# Designing a minibinder for grapevine phloem protein 2-like A9

A tryptophan touched by four side chains of the starting binder marks this site on Protein phloem 2-like A9, from Vitis. More aromatic rings lie around it, along with acidic residues and a lysine-rich loop.

The target's sequence: MSSTTPHHDAEEPPQLQSKDGKLMATFNPRQLNVIWGRDPRYWKMPEKNSGGPAELLQVCWLEVSGSVPIRSAPIGTKFKITFQVSFKSDAFGWNNCPVYVMAKFGKKGKYTWTKISLRTDNSQPTNILPPDGLEIVTKEATTANVNDTIYFGLYEVWSGKWKGGLELHNAMVEQINNK

The 68-residue starting minibinder: GRRRLVPVPVPPSLLREEEDENGDTYYSARVYSPELGRIVTVAQRSRLLKKQDGLPPIVNIPVEVEDQ

Structure prediction before any mutation:
């Protein structure tokens, strides 16, 4: 089996902060898993520490994912997941091709997800996916739904459609108020 | 632009989910491709589970083909 792969594995953990006792984790593109991300025909990853986005040139399998450990959060603790992206003028393939933002507690947990129809004819400098964030809430732990780690991602792996011209700036996992 | 990956339809019953020693998951199959005129091995790493309620099955696996 070849040790070289066309995929980018997250290089380091996210920047973790605690504001008023609440977790905030920010992922730059090199801190995310990017399927096909090491193949420059499909993605252009930013140079390490450059602050630049990862550029999706073209893929038919869009998968960007990450994880962040959480600690003994009480039942009912809410987290919000977002991806910040932008679209280049030559963006293509997104019409009638919704993407999913998905997240779960524990490696074997069940995903919570939302489907997003992208509008690339907007001249907005950046877009937040989903616009209001994907919310997940801790529940009583089970063998499948363990509250030790949040796994999340941005996915379009079903259509087989070619799509590109997206710039990925960051992802964020943020504990939010229960009120 | 010129694309070098081809999405290959795979019947869901033929698609296997395998895990390597590092916990990375692969979707794999051997399937005849009429477009390519041969049996191809498809293998796509994914951290997404094969099936879950409310999602369609994964059936389109990218395969790299040589330029002609």
């Amino acid at each position: 089996m070849s040790s070289t792969t066309p995929h980018h594995d997250a290089e380091e953990p996210p920047q973790l902060q605690s504001k008023d006792g609440k977790l905030m984790a920010t992922f730059n593109p090199r801190q995310l898993n990017v399927i096909w991300g090491r193949d420059p025909r499909y993605w252009k990853m930013p140079e390490k520490n450059s602050g630049g986005p990862a550029e999706l040139l073209q893929v038919c399998w869009l998968e960007v994912s990450g994880s962040v450990p959480i600690r003994s959060a009480p039942i009912g603790t809410k987290f919000k997941i977002t991806f910040q992206v932008s679209f280049k003028s030559d963006a293509f393939g997104w019409n009638n091709c919704p993407v999913y933002v998905m997240a779960k507690f524990g490696k074997k947990g069940k995903y919570t997800w939302t489907k997003i129809s992208l509008r690339t004819d907007n001249s907005q400098p950046t877009n937040i996916l989903p616009p209001d964030g994907l919310e997940i809430v801790t529940k009583e732990a089970t063998t499948a739904n363990v509250n030790d780690t949040i796994y999340f991602g941005l996915y379009e792996v079903w259509s087989g459609k070619w799509k590109g011209g997206l710039e990925l700036h960051n992802a964020m996992v943020e504990q939010i108020n229960n009120k | 632009g010129r694309r070098r990956l081809v999405p290959v339809p795979v019947p869901p019953s033929l698609l296997r989910e395998e895990e390597d020693e590092n916990g990375d998951t692969y979707y794999s199959a051997r399937v005849y491709s009429p477009e390519l005129g041969r049996i191809v091995t498809v293998a796509q790493r994914s951290r997404l589970l094969k099936k879950q309620d409310g999602l369609p099955p994964i059936v389109n696996i990218p395969v790299e083909v040589e330029d002609q």

Every structure and every shift in binding described here comes from computation, not measurement.

That tryptophan is target Trp61. The binder's first and fifth strands cover it and its neighbors, while a long loop after the fourth strand reaches target Tyr100, Met102 and Tyr111. Each variant is made from the baseline, the best design so far, and compared with it.

## The strands around target Trp36 and Trp61

What does Leu5Gln do in the binder's first strand?

It is predicted to impair binding severely. Leu5 rests against target Trp36, Tyr42 and Trp162, and its backbone hydrogen-bonds to Tyr42. The variant cannot be placed reliably on the target, so its contacts are unknown, but a polar amide is probably a poor replacement for leucine among three aromatic rings.

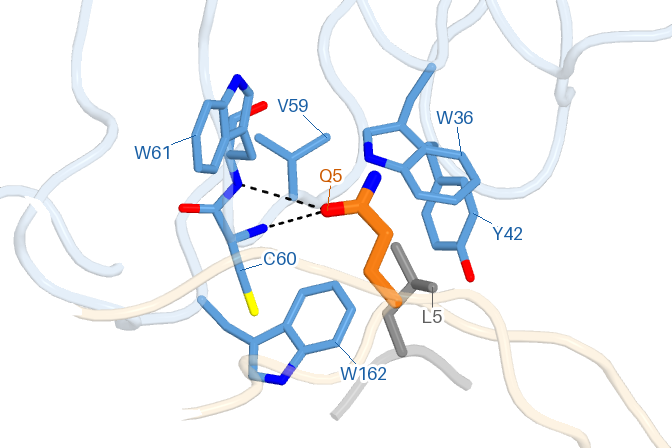
Leu5Gln, with the old side chain gray, the new one orange and target residues, including Trp36, Tyr42 and Trp162, blue. The close-ups each come from a single predicted structure, whose polar contacts are dashed; the description keeps to bonds found in a majority of the models.

How does Asn60Asp fare in the fifth strand?

The result is a large predicted loss. Binder Asn60 hydrogen-bonds to the backbone of target Trp158 and lies against Ser159 and Gly160. No trustworthy complex emerges with aspartate. It has nearly the same shape but carries a charge and lacks the amide's hydrogen-bond donor, which may make it a poor partner for this backbone.

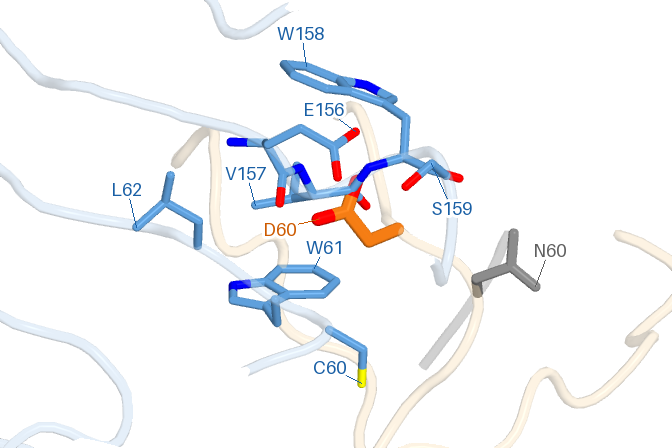
Asn60Asp, laid onto the earlier design's pose, near target Val157, Trp158 and Ser159.

What follows from Tyr27Gln in the third strand?

This substitution is expected to hurt badly. Binder Tyr27 only grazes target Trp61, so direct contact does not explain the outcome, and the variant's placement is uncertain. The ring may support the binder's own fold.

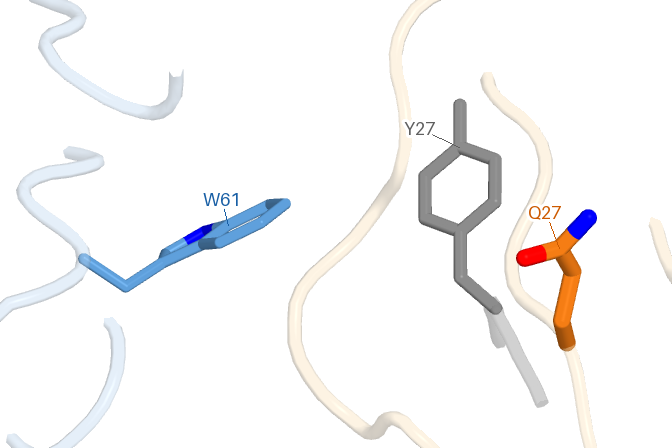
Tyr27Gln beside target Trp61.

Does Arg3Phe, early in the first strand, change the prediction?

By the model, the variant is far less likely to bind. Binder Arg3 has no consistent partner on the target, and phenylalanine yields no dependable structure of the complex. The contacts leave this loss unexplained.

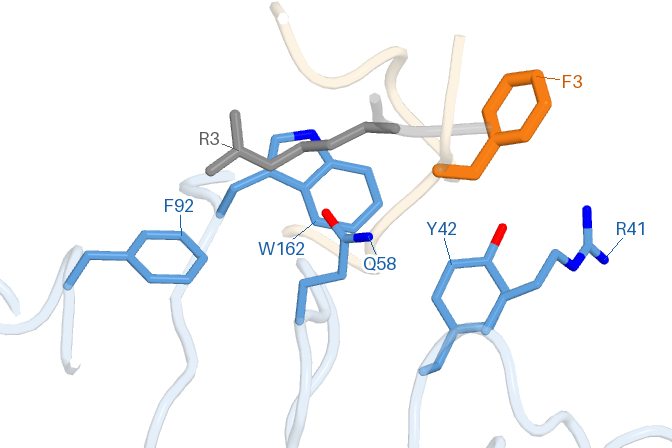
Arg3Phe, laid onto the earlier design's pose, near target Arg41, Tyr42 and Trp162.

What is the effect of Ile61Lys in the fifth strand?

It is predicted to be very harmful. Binder Ile61 sits against target Trp61, and with lysine the model finds no convincing arrangement of the two chains. A branched hydrocarbon probably covers the indole better than a flexible, charged side chain. The starting design remains the baseline.

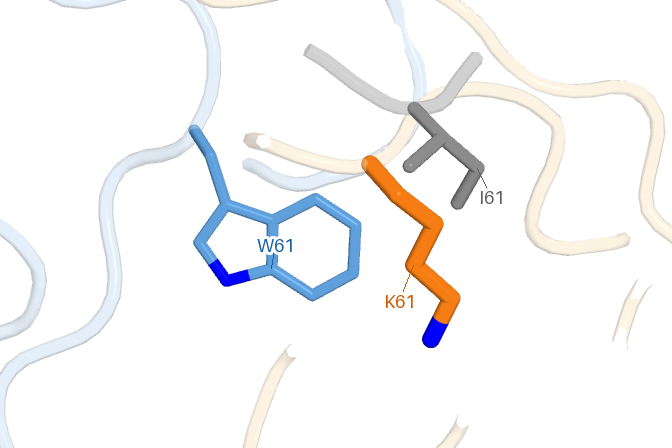
Ile61Lys beside target Trp61.

## The long binder loop and its flanks

What happens with Arg47Gln in the long loop?

Binding is predicted to improve, and this variant becomes the baseline. Binder Arg47 forms a salt bridge with target Asp9 and touches Asn33, whereas Gln47 hydrogen-bonds to target Lys104 and lies against Lys107. A neutral amide plausibly suits these lysines better than a positive charge does. Elsewhere, three hydrogen bonds disappear, but binder Leu48 gains contact with target Val157, and binder Leu49 and Val59 with target Trp61.

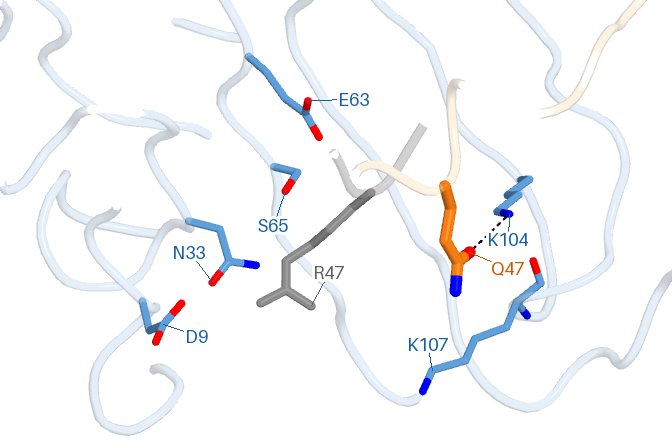
Arg47Gln among target Asp9, Asn33, Glu63, Lys104 and Lys107.

How does the design respond to Ile58Thr, where the loop gives way to the fifth strand?

A large loss is predicted. In this baseline, binder Ile58 merely brushes target Trp158, and threonine makes no lasting contact. Yet the binder shifts, and its Leu48 loses touch with target Val157 and Trp158. The larger, nonpolar isoleucine may help hold the loop in position.

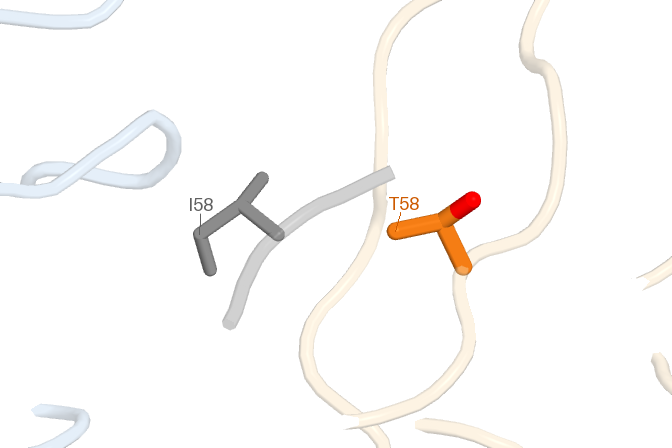
Ile58Thr, with the old binder laid onto the new pose and no target residue near enough to draw.

What does Lys50Leu do within the loop?

It is expected to help, and it is carried forward. Binder Lys50 sits at the edge of contact with target Lys108, while leucine has no regular partner. The benefit may therefore come from removing a positive charge near the target's lysines. Binder Leu48 loses target Val157 here too, so that contact appears dispensable.

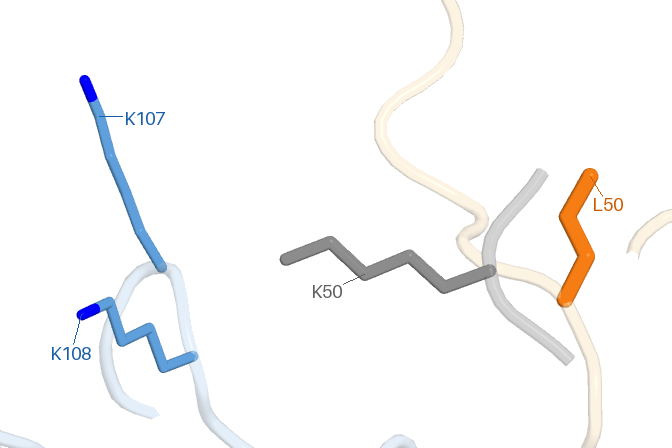
Lys50Leu near target Lys107 and Lys108.

## The aromatic patches and their charged borders

How do Leu5Phe/Gln47Glu, in the first strand and the long loop, fare together?

The pair is predicted to impair binding greatly. Binder Phe5 meets the same three target rings as leucine. Glu47 forms a salt bridge with target Lys104, which Gln47 only skims in this baseline. However, binder Arg3 loses a backbone hydrogen bond it has acquired to target Arg41, and binder Asn60 loses target Ser159. The bulkier ring may displace the first strand, but neither substitution can be blamed separately.

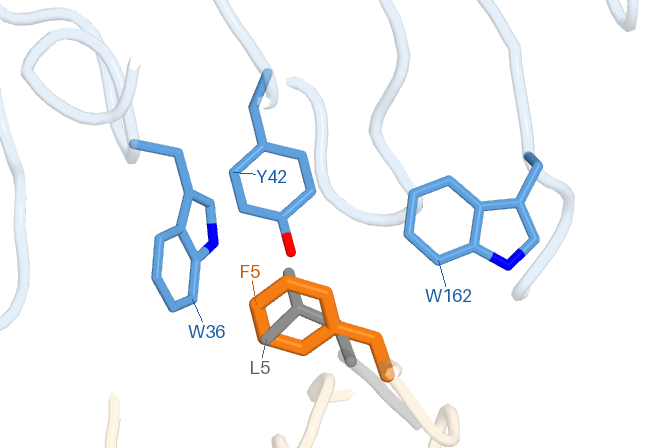
Leu5Phe with target Trp36, Tyr42 and Trp162.

What comes of Arg3Trp/Glu64Phe, near the binder's two ends?

This variant is much less likely to bind, by the model. Binder Trp3 keeps the backbone bond to target Arg41 and adds contacts with Thr4, Thr5 and Pro6. Binder Phe64 touches target Pro6 and Trp36 but gives up glutamate's salt bridge to Arg41. Although other contacts form elsewhere, the backbone bond between binder Asn60 and target Val157 breaks. The added packing may not repay the lost polar pairings, and each substitution's share is unknown.

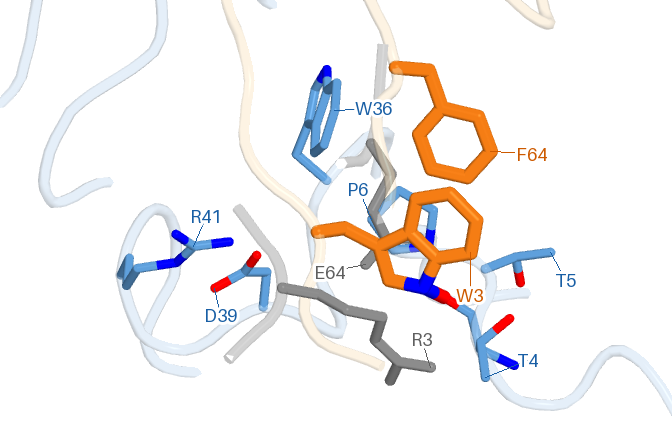
Arg3Trp/Glu64Phe, with the old binder laid onto the new pose, near target Thr4, Pro6, Trp36 and Arg41.

What is the outcome of Pro12Val/Lys51Glu, in two binder loops?

It is a predicted gain, and both substitutions join the baseline. Neither position touches the target consistently, before or after, but binder Leu49 now rests against target Lys108. Reversing the charge at position 51 could draw the long loop toward the target's lysines, though a contribution from Val12 cannot be excluded.

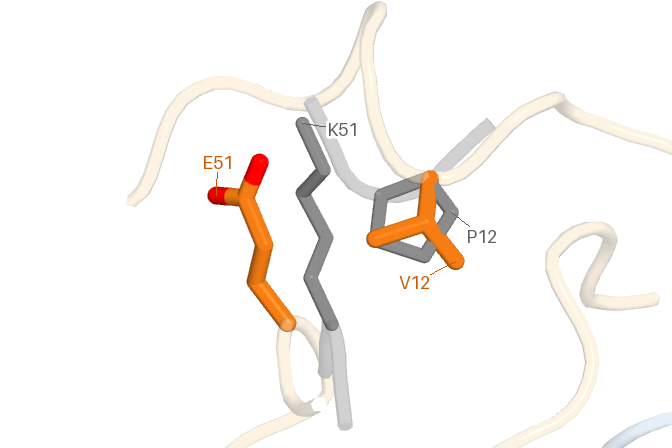
Pro12Val/Lys51Glu, with no target residue close enough to show.

How does Arg45Tyr/Gln52Leu, in the fourth strand and the long loop, compare?

The combination is expected to hurt. Binder Tyr45 keeps contact with target His7 and adds Pro6, but cannot replace arginine's salt bridge to Asp9. Binder Gln52 lies against target Lys110, Tyr111 and Trp113 and hydrogen-bonds to the Tyr111 backbone, all of which leucine forfeits. Either loss could matter.

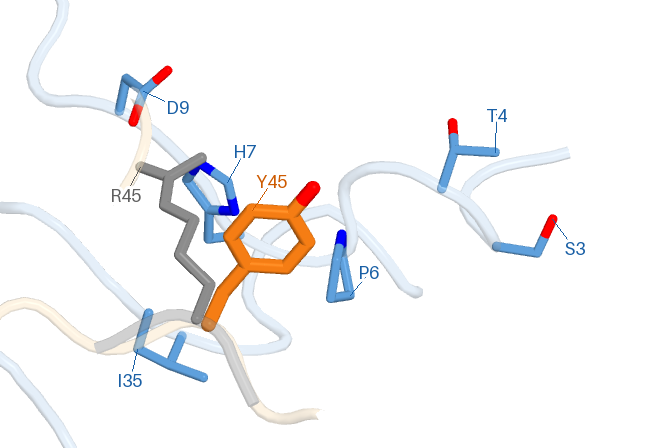
Arg45Tyr near target Pro6, His7 and Asp9.

What do Pro11Glu/Arg16Lys do in the first and second strands?

They are predicted to be harmless but no real help, so the baseline stays. Both positions remain without a regular target partner. Binder Leu55 gains target Trp158, while binder Pro56 loses target Tyr100 and binder Gln52 loses target Lys110 and its bond to Tyr111. That hydrogen bond alone thus seems not to be essential.

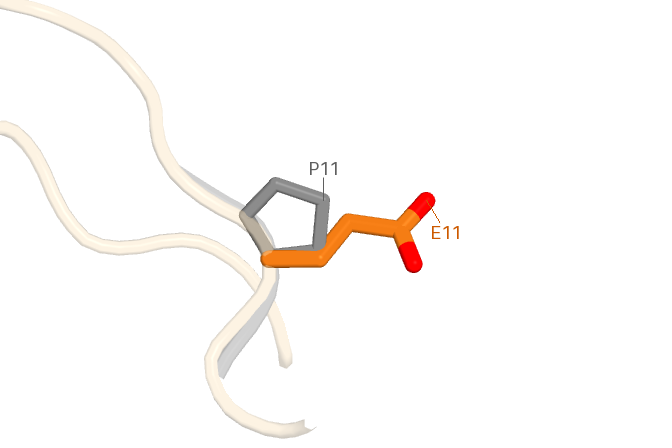
Pro11Glu, with no target residue within drawing range.

How does Leu55Tyr affect the design from its place late in the long loop?

It is predicted to be harmful. Binder Leu55 fits against target Tyr100, Met102 and Trp113, and tyrosine retains only the last two. Binder Pro56 also loses target Tyr100, and binder Leu49 loses target Lys108. The longer, rigid side chain probably fits this patch less well and nudges the loop aside.

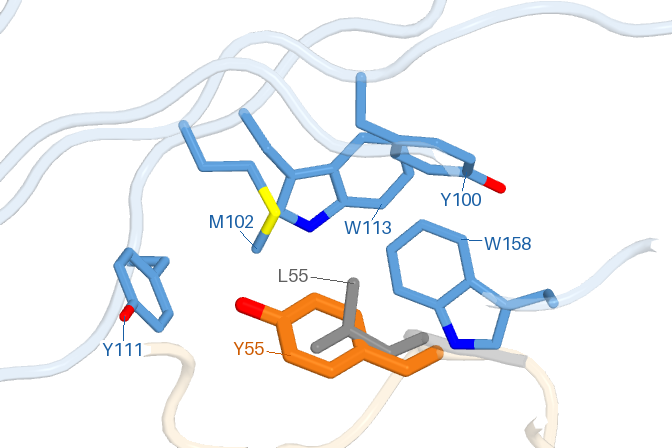
Leu55Tyr among target Tyr100, Met102 and Trp113.

What follows from Glu21Gln/Arg45Lys, in an earlier loop and the fourth strand?

Predicted binding is about the same, and the baseline is kept. Binder position 21 has no lasting target contact with either side chain. Lys45 preserves the contact with target His7 and the salt bridge to Asp9, and adds Ile35. This suggests that either long, positive side chain can serve here.

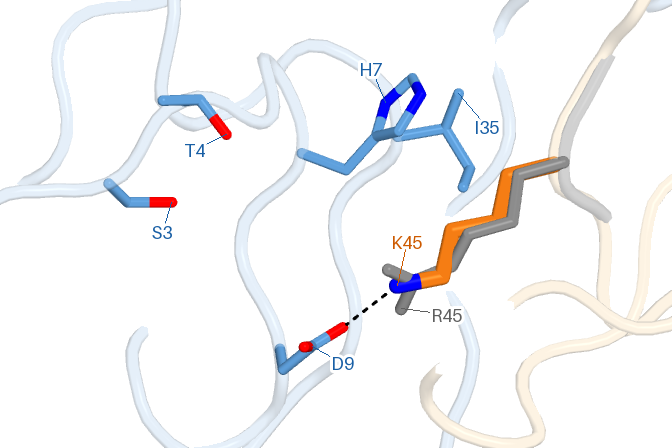
Arg45Lys near target His7, Asp9 and Ile35.

What happens with Ser46Asp/Asn60Arg, in the long loop and the fifth strand?

The model rates this variant less likely to bind. Binder Ser46 hydrogen-bonds to target Glu63, whereas aspartate sets a like charge beside it, and binder Gln47 loses its backbone bond to the same residue. Binder Arg60 keeps asparagine's hydrogen bonds and leans on target Trp158, which binder Leu48 no longer touches. Repulsion at Glu63 and crowding at Trp158 are both plausible, and this pair cannot separate them.

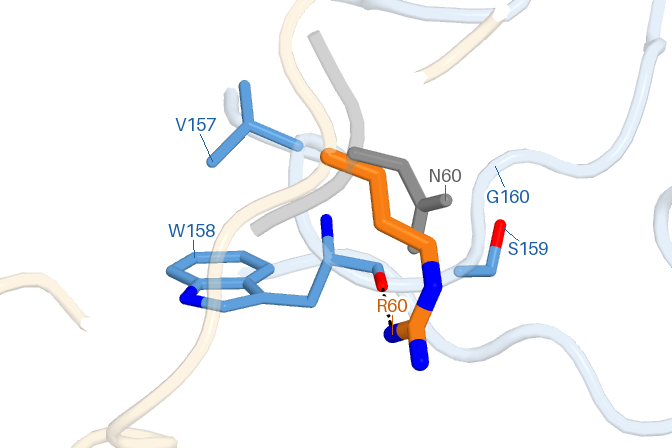
Asn60Arg beside target Val157, Trp158, Ser159 and Gly160.

## The whole interface

The best design carries Pro12Val/Arg47Gln/Lys50Leu/Lys51Glu and is predicted to be far more likely to bind than the start.

Its sequence: GRRRLVPVPVPVSLLREEEDENGDTYYSARVYSPELGRIVTVAQRSQLLLEQDGLPPIVNIPVEVEDQ

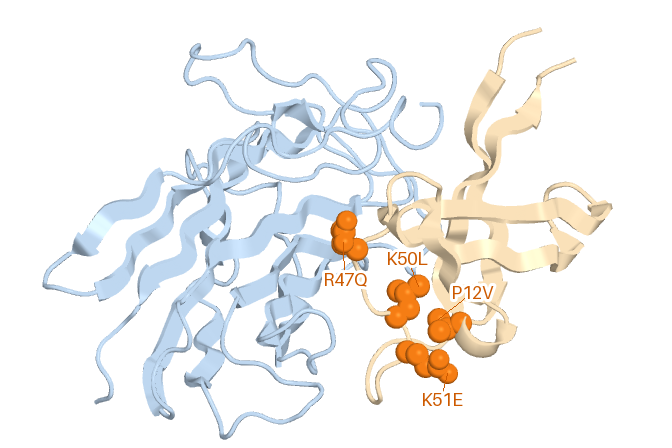
The final complex, with the target pale blue, the binder pale orange and side chains that differ from the start as orange spheres.

The predictions favor moderately sized nonpolar side chains against this target's rings. Binder Leu5 meets target Trp36, Tyr42 and Trp162, and binder Val59, Ile61 and Pro62 cover target Trp61. Binder Leu48, Leu55 and Pro56 occupy the aromatic surface around target Met102. Polar replacements at binder positions 5 and 61 are disfavored, as is tyrosine at 55. Binder Arg3, Tyr27 and Ile58 also appear worth keeping despite little side-chain contact.

Among polar contacts, the favored designs offer arginine or lysine at 45 for target Asp9, serine at 46 for target Glu63 and glutamate at 64 for target Arg41, with glutamine at 52 against target Tyr111. These preferences rest on paired substitutions. Asparagine at 60 follows the target backbone from Val157 to Gly160, and aspartate there is strongly disfavored on its own.

Finally, the predictions favor less positive charge on the loop facing target Lys104, Lys107 and Lys108. Every predicted gain removes an arginine or lysine from binder position 47, 50 or 51, although adding an acid at 46 or 47 accompanies a predicted loss.